The target is an HPt domain-containing protein from Hyphomicrobiales.

Target sequence: MRDGGDVDCEAVRRDAARPLGGDGRPLDFAHLDRMTFGSRDLQHEVLGMFLAQSQALLDRIRSSADGDSGRRAAHTLKGSARGIGAFRVARLAEAVEMAERVPGDAAHLFGELTAAVEAVDRVIRQELGNRA

Starting binder: MSEEERREIRRALAKSIISDLREALEFLREYAKNKADGKPVNDDDLLAVIRFYFRVRFYNPFNFDELFGDDNKELEREYQELLDEIHEAIEKLR

Structure prediction before any mutation:
């Protein structure tokens, strides 16, 4: 009667260590599971926080009236994305943050960042809707 | 309330958050040591620390503080360094 079920946490960790590029997913759920210690409630709370902030951060980056506000927003998005395992978003946010120091086409980088965030937000909405 | 009073309140808030982040980092280090030593650990406290870390990471108190000039940059740098250290500490526990 005792479950005999799924007690092999090591197999779960091994699957979670697979490279993200292999399946093309915008969010490394294995990373998120490690950071939230397997707590589904905490995982959902953290994903909800990202979803609630992501577009406002993008809007601030886009509108960066004084540059510093946009840089801070890009830095926050980078850290937030690393925290949940959205590593492409984190890399693009870092590139946007650094672009303020070098003349270049920051608009193209921002377009890629926007698309990456939208892909993550879509996955988050799907995940939260499936578990509601 | 004067601008100077607003700046002092925000600086006090930043120092309070930094103090809480230092305590969170100390907890994580002690948790890791106790777990490695086979001593009792508190997983509810661990989850509370992790929740606090994410809340602070997403709601950066320096992100919208355009009223504070360069006098908050040292505090912000310490804040960011602590967040990075806490992230690494959590990741290493798994």
């Amino acid at each position: 009667m005792r479950d005999g079920g799924d007690v092999d946490c090591e197999a779960v960790r091994r699957d979670a260590a697979r490279p993200l590029g292999g399946d093309g997913r915008p969010l490394d759920f294995a990373h998120l599971d490690r950071m939230t210690f397997g707590s589904r409630d905490l995982q959902h709370e953290v994903l909800g926080m990202f979803l609630a902030q992501s577009q406002a951060l993008l809007d601030r980056i886009r509108s960066s009236a004084d540059g510093d506000s946009g840089r801070r927003a890009a830095h926050t998005l980078k850290g937030s994305a690393r925290g949940i395992g959205a590593f492409r978003v984190a890399r693009l946010a870092e590139a946007v943050e650094m672009a303020e120091r070098v003349p270049g086409d920051a608009a193209h980088l921002f377009g890629e960042l926007t698309a990456a965030v939208e892909a993550v937000d879509r996955v988050i909405r799907q995940e939260l809707g499936n578990r509601a | 309330m004067s601008e100077e009073e607003r700046r002092e309140i925000r600086r006090a808030l930043a120092k309070s958050i930094i103090s809480d982040l230092r305590e969170a980092l100390e907890f994580l280090r002690e948790y890791a040591k106790n777990k490695a030593d086979g001593k009792p650990v508190n997983d509810d406290d661990l989850l509370a620390v992790i929740r606090f870390y994410f809340r602070v990471r997403f709601y950066n108190p320096f992100n919208f503080d355009e009223l504070f000039g360069d006098d908050n940059k040292e505090l912000e740098r310490e804040y960011q360094e602590l967040l990075d250290e806490i992230h690494e500490a959590i990741e290493k526990l798994r």

All structures and outcomes here are unverified predictions, computed rather than measured.

## Positions 59 and 66

Problem: Is binding preserved in the mutant with Tyr59→Phe and Glu66→Gln?

Solution: Yes, predicted binding is essentially preserved, and the starting design remains the incumbent. In a binder loop, Tyr59 rests against target Gln53, which Phe only grazes, so that contact seems to contribute little. Position 66, in helix 3, has no lasting contact either way.

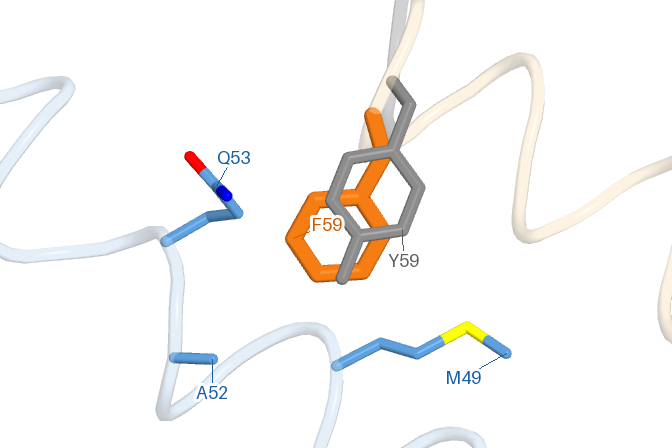
Tyr59→Phe near target Met49 and Gln53, with the old side chain gray, the new one orange and target residues blue. Here and below, any dashes link polar atoms that lie close in one sampled model; a bond that most other predictions lack is treated as absent in the text.

## Positions 51 and 94

Problem: Do Arg51→Asp and Arg94→Tyr weaken or strengthen the binder's grip?

Solution: They are predicted to weaken it, so neither is kept. Arg51, in helix 2, forms a salt bridge with target Glu45, whereas Asp puts a negative charge beside that acid. At the binder's C-terminus, Tyr94 trades a salt bridge to target Asp33 for a hydrogen bond to the target's Arg34 backbone. Repulsion at 51 is a plausible cause, though either mutation could contribute.

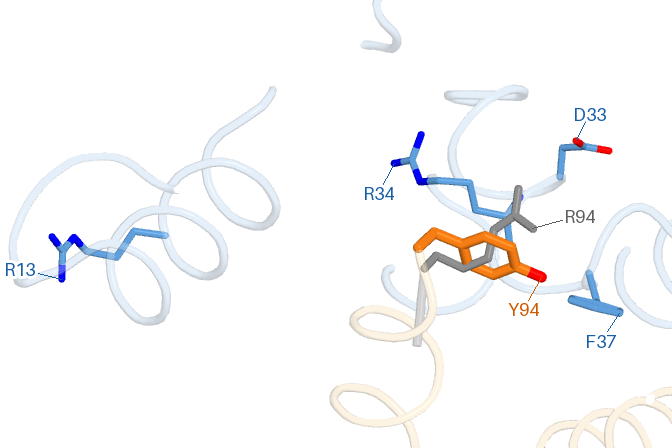
Arg94→Tyr with target Asp33, Arg34 and Phe37.

## Positions 43 and 87

Problem: Is the mutant with Asp43→Arg and His87→Tyr a better binder than the incumbent?

Solution: Yes, it is predicted to be better and becomes the incumbent. In helix 2, Asp43 has no stable contact, but the longer Arg donates a hydrogen bond to the backbone of target Phe37. In helix 4, His87 lies against target Met35, and the larger Tyr ring also reaches target His31, Arg82 and Gly83. Either gain could explain the improvement.

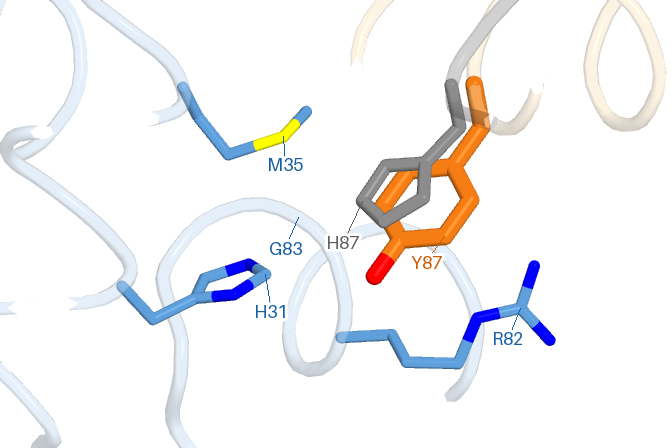
His87→Tyr with target His31, Met35, Arg82 and Gly83.

## Positions 43 and 50

Problem: Can I order Arg43→Gln with Ile50→Val without losing binding?

Solution: Yes, predicted binding holds steady, and the incumbent stays. Gln43 loses the hydrogen bond to target Phe37, suggesting that this bond is dispensable. Val50, in helix 2, is smaller than Ile but keeps the hydrophobic contacts with target Phe37 and Leu42.

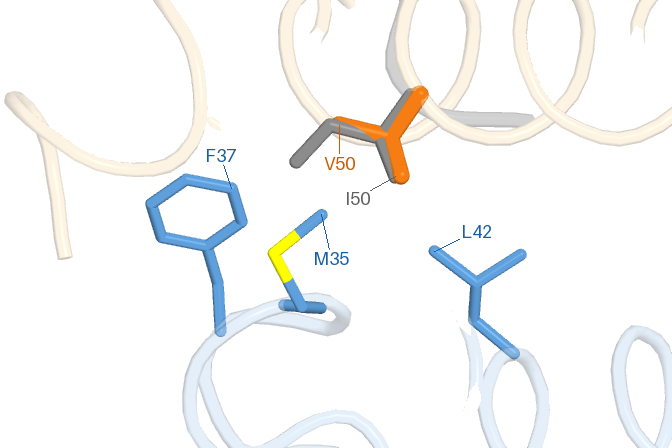
Ile50→Val with target Met35, Phe37 and Leu42.

## Positions 61 and 84

Problem: Would you keep or drop the mutant with Pro61→Ala and Asp84→Ser?

Solution: Either way; predicted binding doesn't shift, so the incumbent stands. Ala61 gives up the loop proline's contact with target Leu57, apparently a minor one. Neither Asp nor Ser at 84, in helix 4, engages the target.

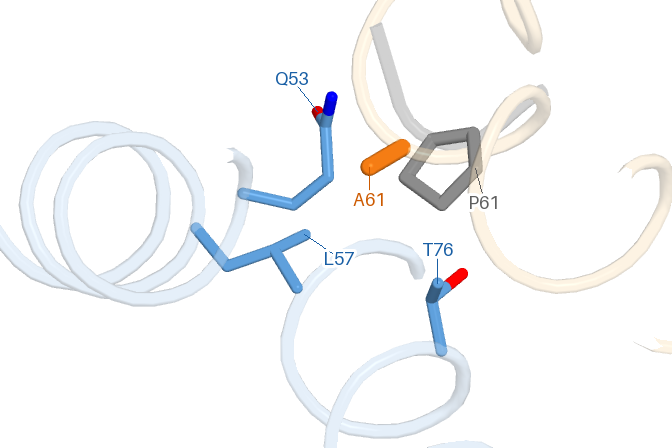
Pro61→Ala with target Gln53, Leu57 and Thr76.

## Positions 43, 51 and 65

Problem: Are Arg43→Phe, Arg51→Gln and Asp65→Lys together an upgrade or a downgrade?

Solution: A large predicted downgrade, and all are discarded. Phe43 leans on target Phe37 but cannot hydrogen-bond through its side chain. Gln51 reduces the salt bridge with target Glu45 to a hydrogen bond. Lys65, in helix 3, loses Asp's salt bridge with target Arg72. The binder also shifts on the target. Losing these charge pairs together may unsettle it, but no mutation can be singled out.

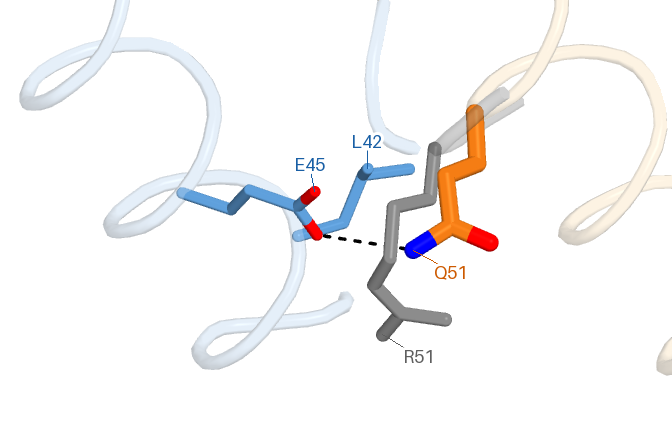
Arg51→Gln with target Leu42 and Glu45.

## Positions 70 and 94

Problem: Does binding survive Asp70→Glu and Arg94→Asn?

Solution: It is predicted to survive and improve, making this mutant the incumbent. In the previous incumbent, Arg94 sits close to the like charge of target Arg34. Neutral Asn removes that repulsion, hydrogen-bonds to the same residue's backbone and touches target Phe37. Loop position 70 makes no lasting contact, so Asn94 is the likelier contributor. Tyr94 makes similar contacts, which casts further suspicion on Asp51 in that earlier mutant.

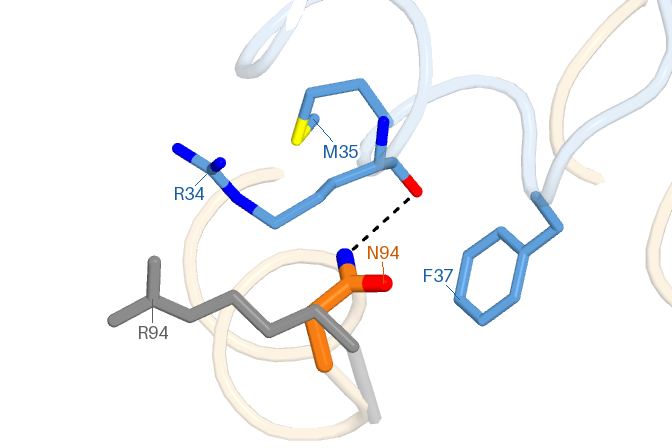
Arg94→Asn with target Arg34, Met35 and Phe37.

## Positions 61, 64 and 87

Problem: Do Pro61→Asn, Phe64→Pro and Tyr87→Phe loosen or tighten the grip?

Solution: Neither; the modelled grip is essentially unchanged, and so is the incumbent. Positions 61 and 64 have no consistent contact before or after. Phe87 meets target Met35 and Arg82 just as Tyr does, suggesting that the ring matters more than its hydroxyl.

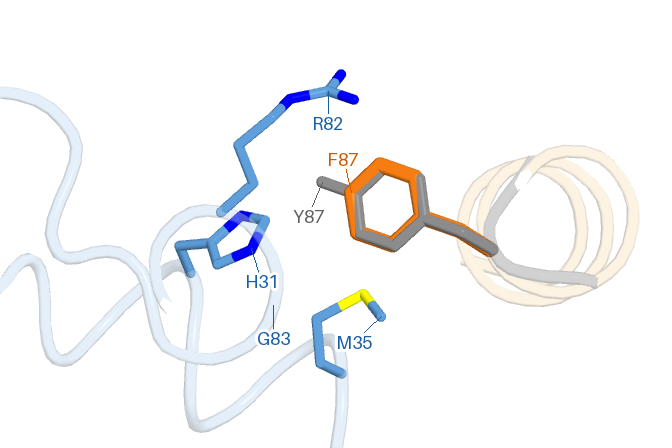
Tyr87→Phe with target His31, Met35, Arg82 and Gly83.

## Positions 64 and 90

Problem: Does the mutant with Phe64→Leu and Ile90→Lys outperform the incumbent?

Solution: No, it is predicted to be a far poorer binder and is dropped. Ile90, in helix 4, sits against target Met35. Lys keeps that contact and adds a hydrogen bond to the methionine's backbone, but brings a charge into a hydrophobic patch, where shedding water is probably costly. Leu64 merely brushes target Arg72 and Thr76. Since position 64 tolerates Pro in the preceding mutant, Lys90 is the stronger suspect.

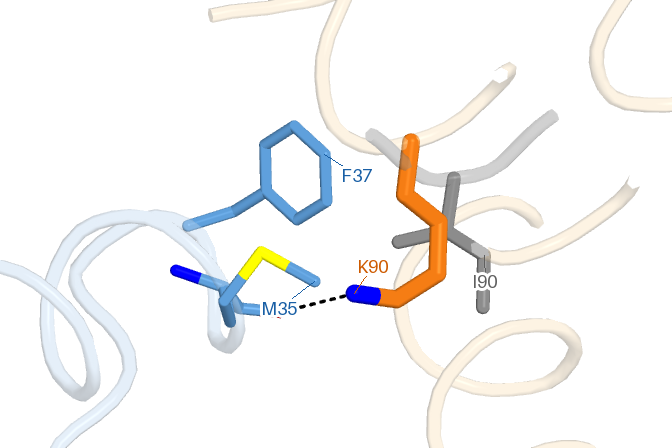
Ile90→Lys with target Met35 and Phe37.

## Positions 43 and 50 again

Problem: Is it safe to order Arg43→Asp with Ile50→Leu?

Solution: No, binding is predicted to drop, so the incumbent stays. Asp43 forfeits the hydrogen bond to target Phe37, while Leu50 still contacts target Phe37 and Leu42. Gln43 loses that bond without apparent cost, so its absence is an incomplete explanation. Asp's charge or Leu's different branching may matter, but the contacts don't decide.

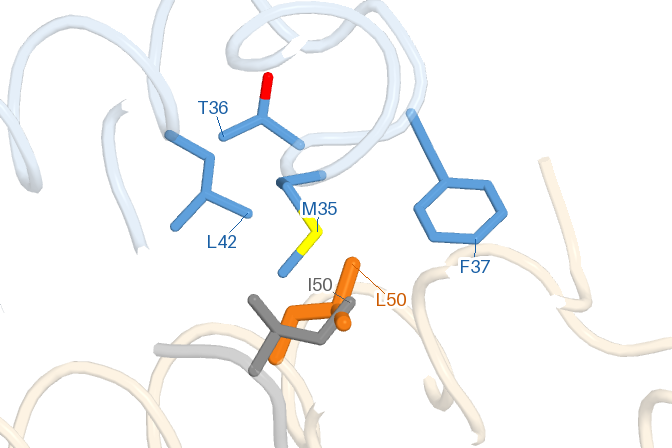
Ile50→Leu with target Met35, Phe37 and Leu42.

## Positions 51, 58 and 59

Problem: Should I keep or drop Arg51→Gln, Phe58→Leu and Tyr59→His?

Solution: Either way; computed binding is about level, and the incumbent remains. Gln51 hydrogen-bonds to target Glu45 in place of the salt bridge, so it probably doesn't explain the earlier large loss by itself. Leu58, in helix 2, covers target Val46, Met49, Phe50 and Ser80 as Phe does, suggesting that no ring is needed. His59, like Tyr, only skims target Gln53.

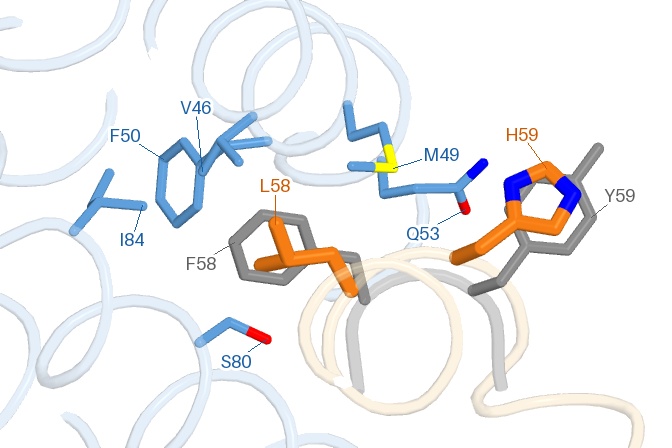
Phe58→Leu and Tyr59→His with target Val46, Met49, Phe50, Gln53 and Ser80.

## Positions 58 and 73

Problem: Is Phe58→Asn with Lys73→Arg a step up or down for binding?

Solution: A predicted step up, and this mutant becomes the incumbent. Asn58 gives up contact with target Val46 and Phe50, stays against target Met49 and hydrogen-bonds to target Ser80. Binder Arg57 also gains contact with that serine, though it does so with Leu58 too. Position 73, in helix 4, has no lasting contact. A well-placed polar group at 58 may outweigh the lost hydrophobic surface, although it isn't tested alone.

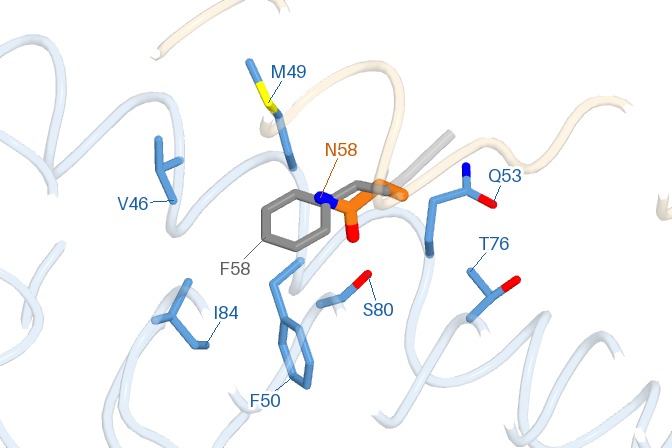
Phe58→Asn with target Val46, Met49, Phe50 and Ser80.

## Positions 59, 65 and 91

Problem: Is binding preserved with Tyr59→Met, Asp65→Glu and Glu91→Leu?

Solution: Preserved and improved in the prediction, so this mutant takes over as incumbent. Glu91, in helix 4, hardly reaches the target. Leu settles against target Arg34 and Met35, and its backbone hydrogen-bonds to that arginine. Met59 loses Tyr's hydrogen bond to target Gln53, but binder Asn60 picks one up. Position 65 has no stable contact here. Extra hydrophobic cover from Leu91 is a plausible explanation, though the credit can't be divided.

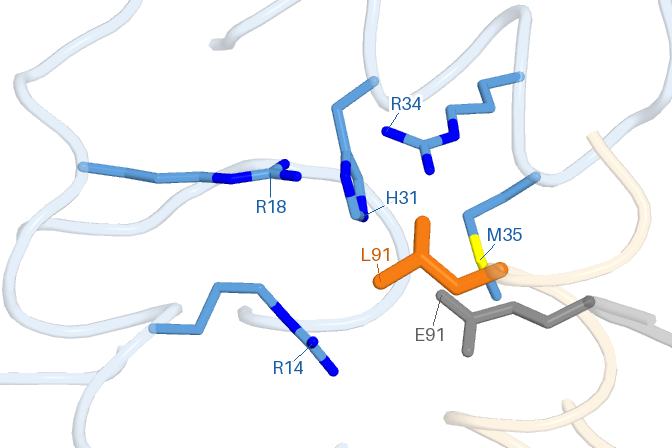
Glu91→Leu with target His31, Arg34 and Met35.

## Positions 29, 50 and 88

Problem: Do Arg29→Glu, Ile50→Val and Glu88→Asp weaken or strengthen the hold on the target?

Solution: Neither; the predicted hold is much the same, and the incumbent stays. Positions 29, in helix 1, and 88, in helix 4, don't engage the target. Val50 again retains contact with target Phe37 and Leu42, so a smaller β-branched side chain appears sufficient.

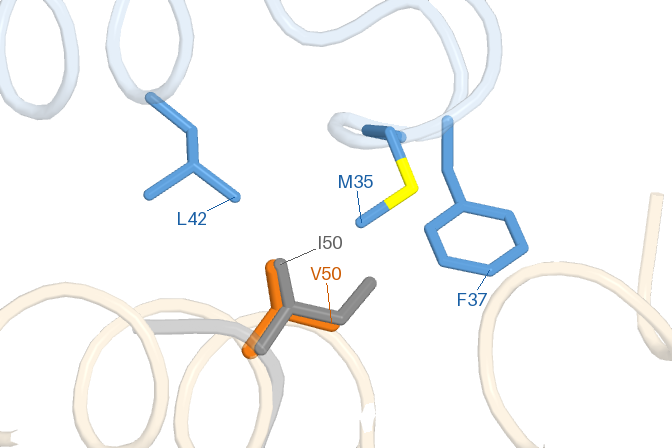
Ile50→Val beside target Met35, Phe37 and Leu42.

## Positions 81 and 87

Problem: Is the mutant with Glu81→Val and Tyr87→Phe better than the incumbent?

Solution: No, they are predicted to be on par, and it isn't adopted. Position 81, in helix 4, makes no lasting contact. Phe87 keeps Tyr's contacts with target His31, Met35 and Arg82, further evidence that the hydroxyl is optional.

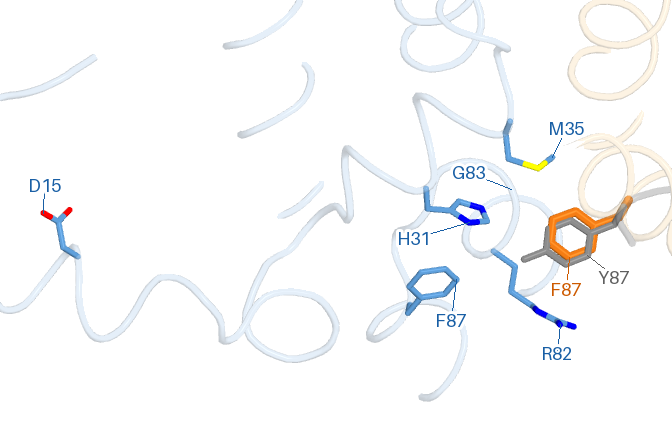
Tyr87→Phe beside target His31, Met35 and Arg82.

## Positions 62 and 93

Problem: Can I order Phe62→Tyr with Leu93→Trp and expect to retain binding?

Solution: Yes, binding is expected to hold steady, leaving the incumbent in place. In the loop, Phe62 grazes target Arg72, whereas Tyr lies against target Arg60. Trp93, at the end of helix 4, contacts target Phe37 as Leu does, so the extra bulk seems to fit without adding much.

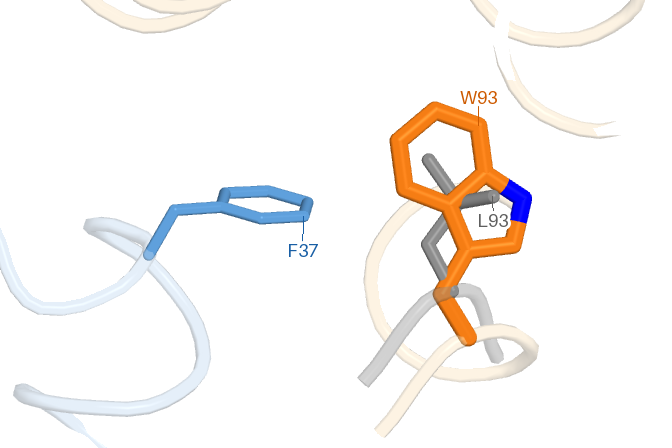
Leu93→Trp with target Phe37.

## Positions 57, 58 and 87

Problem: Would you keep the mutant with Arg57→Tyr, Asn58→Arg and Tyr87→Glu?

Solution: Drop it; predicted binding suffers badly. Tyr57, in helix 2, loses Arg's contact with target Gly79. Arg58 leaves target Met49 and brings its charge near target Arg82. Glu87 forms a salt bridge with that arginine, but loses target His31 and puts a charge beside target Met35. The salt bridge apparently cannot offset the disrupted packing, though each mutation's share is unknown.

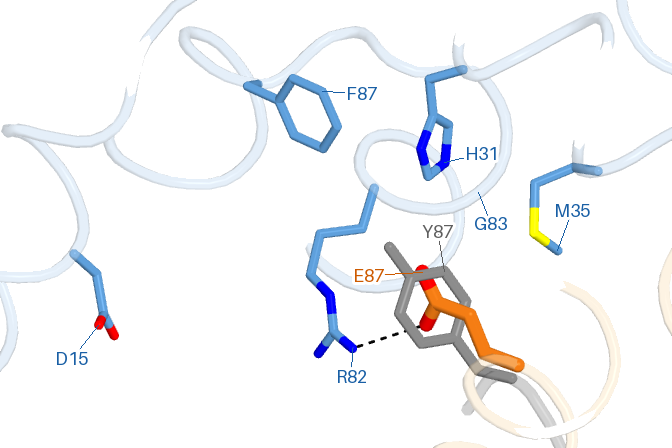
Tyr87→Glu with target His31, Met35 and Arg82.

## The resulting design

The best design overall is the incumbent formed by Tyr59→Met, Asp65→Glu and Glu91→Leu. It also carries Asp43→Arg, His87→Tyr, Asp70→Glu, Arg94→Asn, Phe58→Asn and Lys73→Arg. It is predicted to bind far better than the starting design, with a confidently modelled interface.

Final binder: MSEEERREIRRALAKSIISDLREALEFLREYAKNKADGKPVNRDDLLAVIRFYFRVRNMNPFNFEELFGEDNRELEREYQELLDEIYEAILKLN

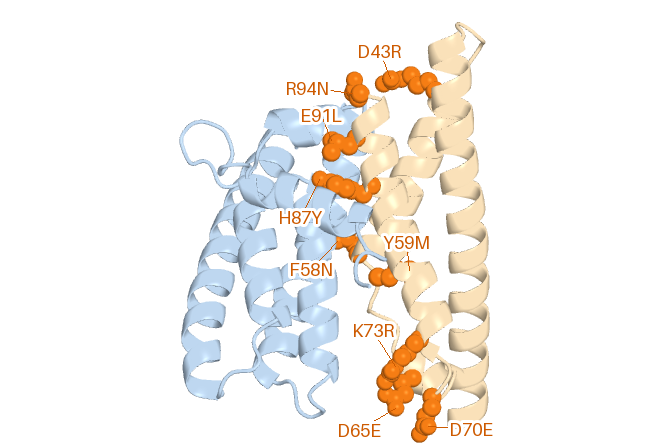
The final complex, with the target pale blue, the binder pale orange and side chains that differ from the start as orange spheres.

## What this target wants

The predictions favor hydrophobic cover over target Met35, Phe37 and Leu42. Binder helix 2 supplies Leu46, Leu47, Phe54 and Ile or Val at 50. Helix 4 supplies Tyr or Phe at 87, Ile90, Leu91, and Leu or Trp at 93.

Around this core, they favor polar partners: Arg or Gln at 51 for target Glu45, Asn58 for target Ser80, and neutral Asn94 for the backbone of target Arg34. Arg43 reaches the backbone of target Phe37, though Gln is tolerated in its place.

They argue against charges beside target Met35, as with Lys90 or Glu87, an acid facing target Glu45, and Arg at 58 near target Arg82. Each appears only alongside other mutations, so these cautions remain inferences.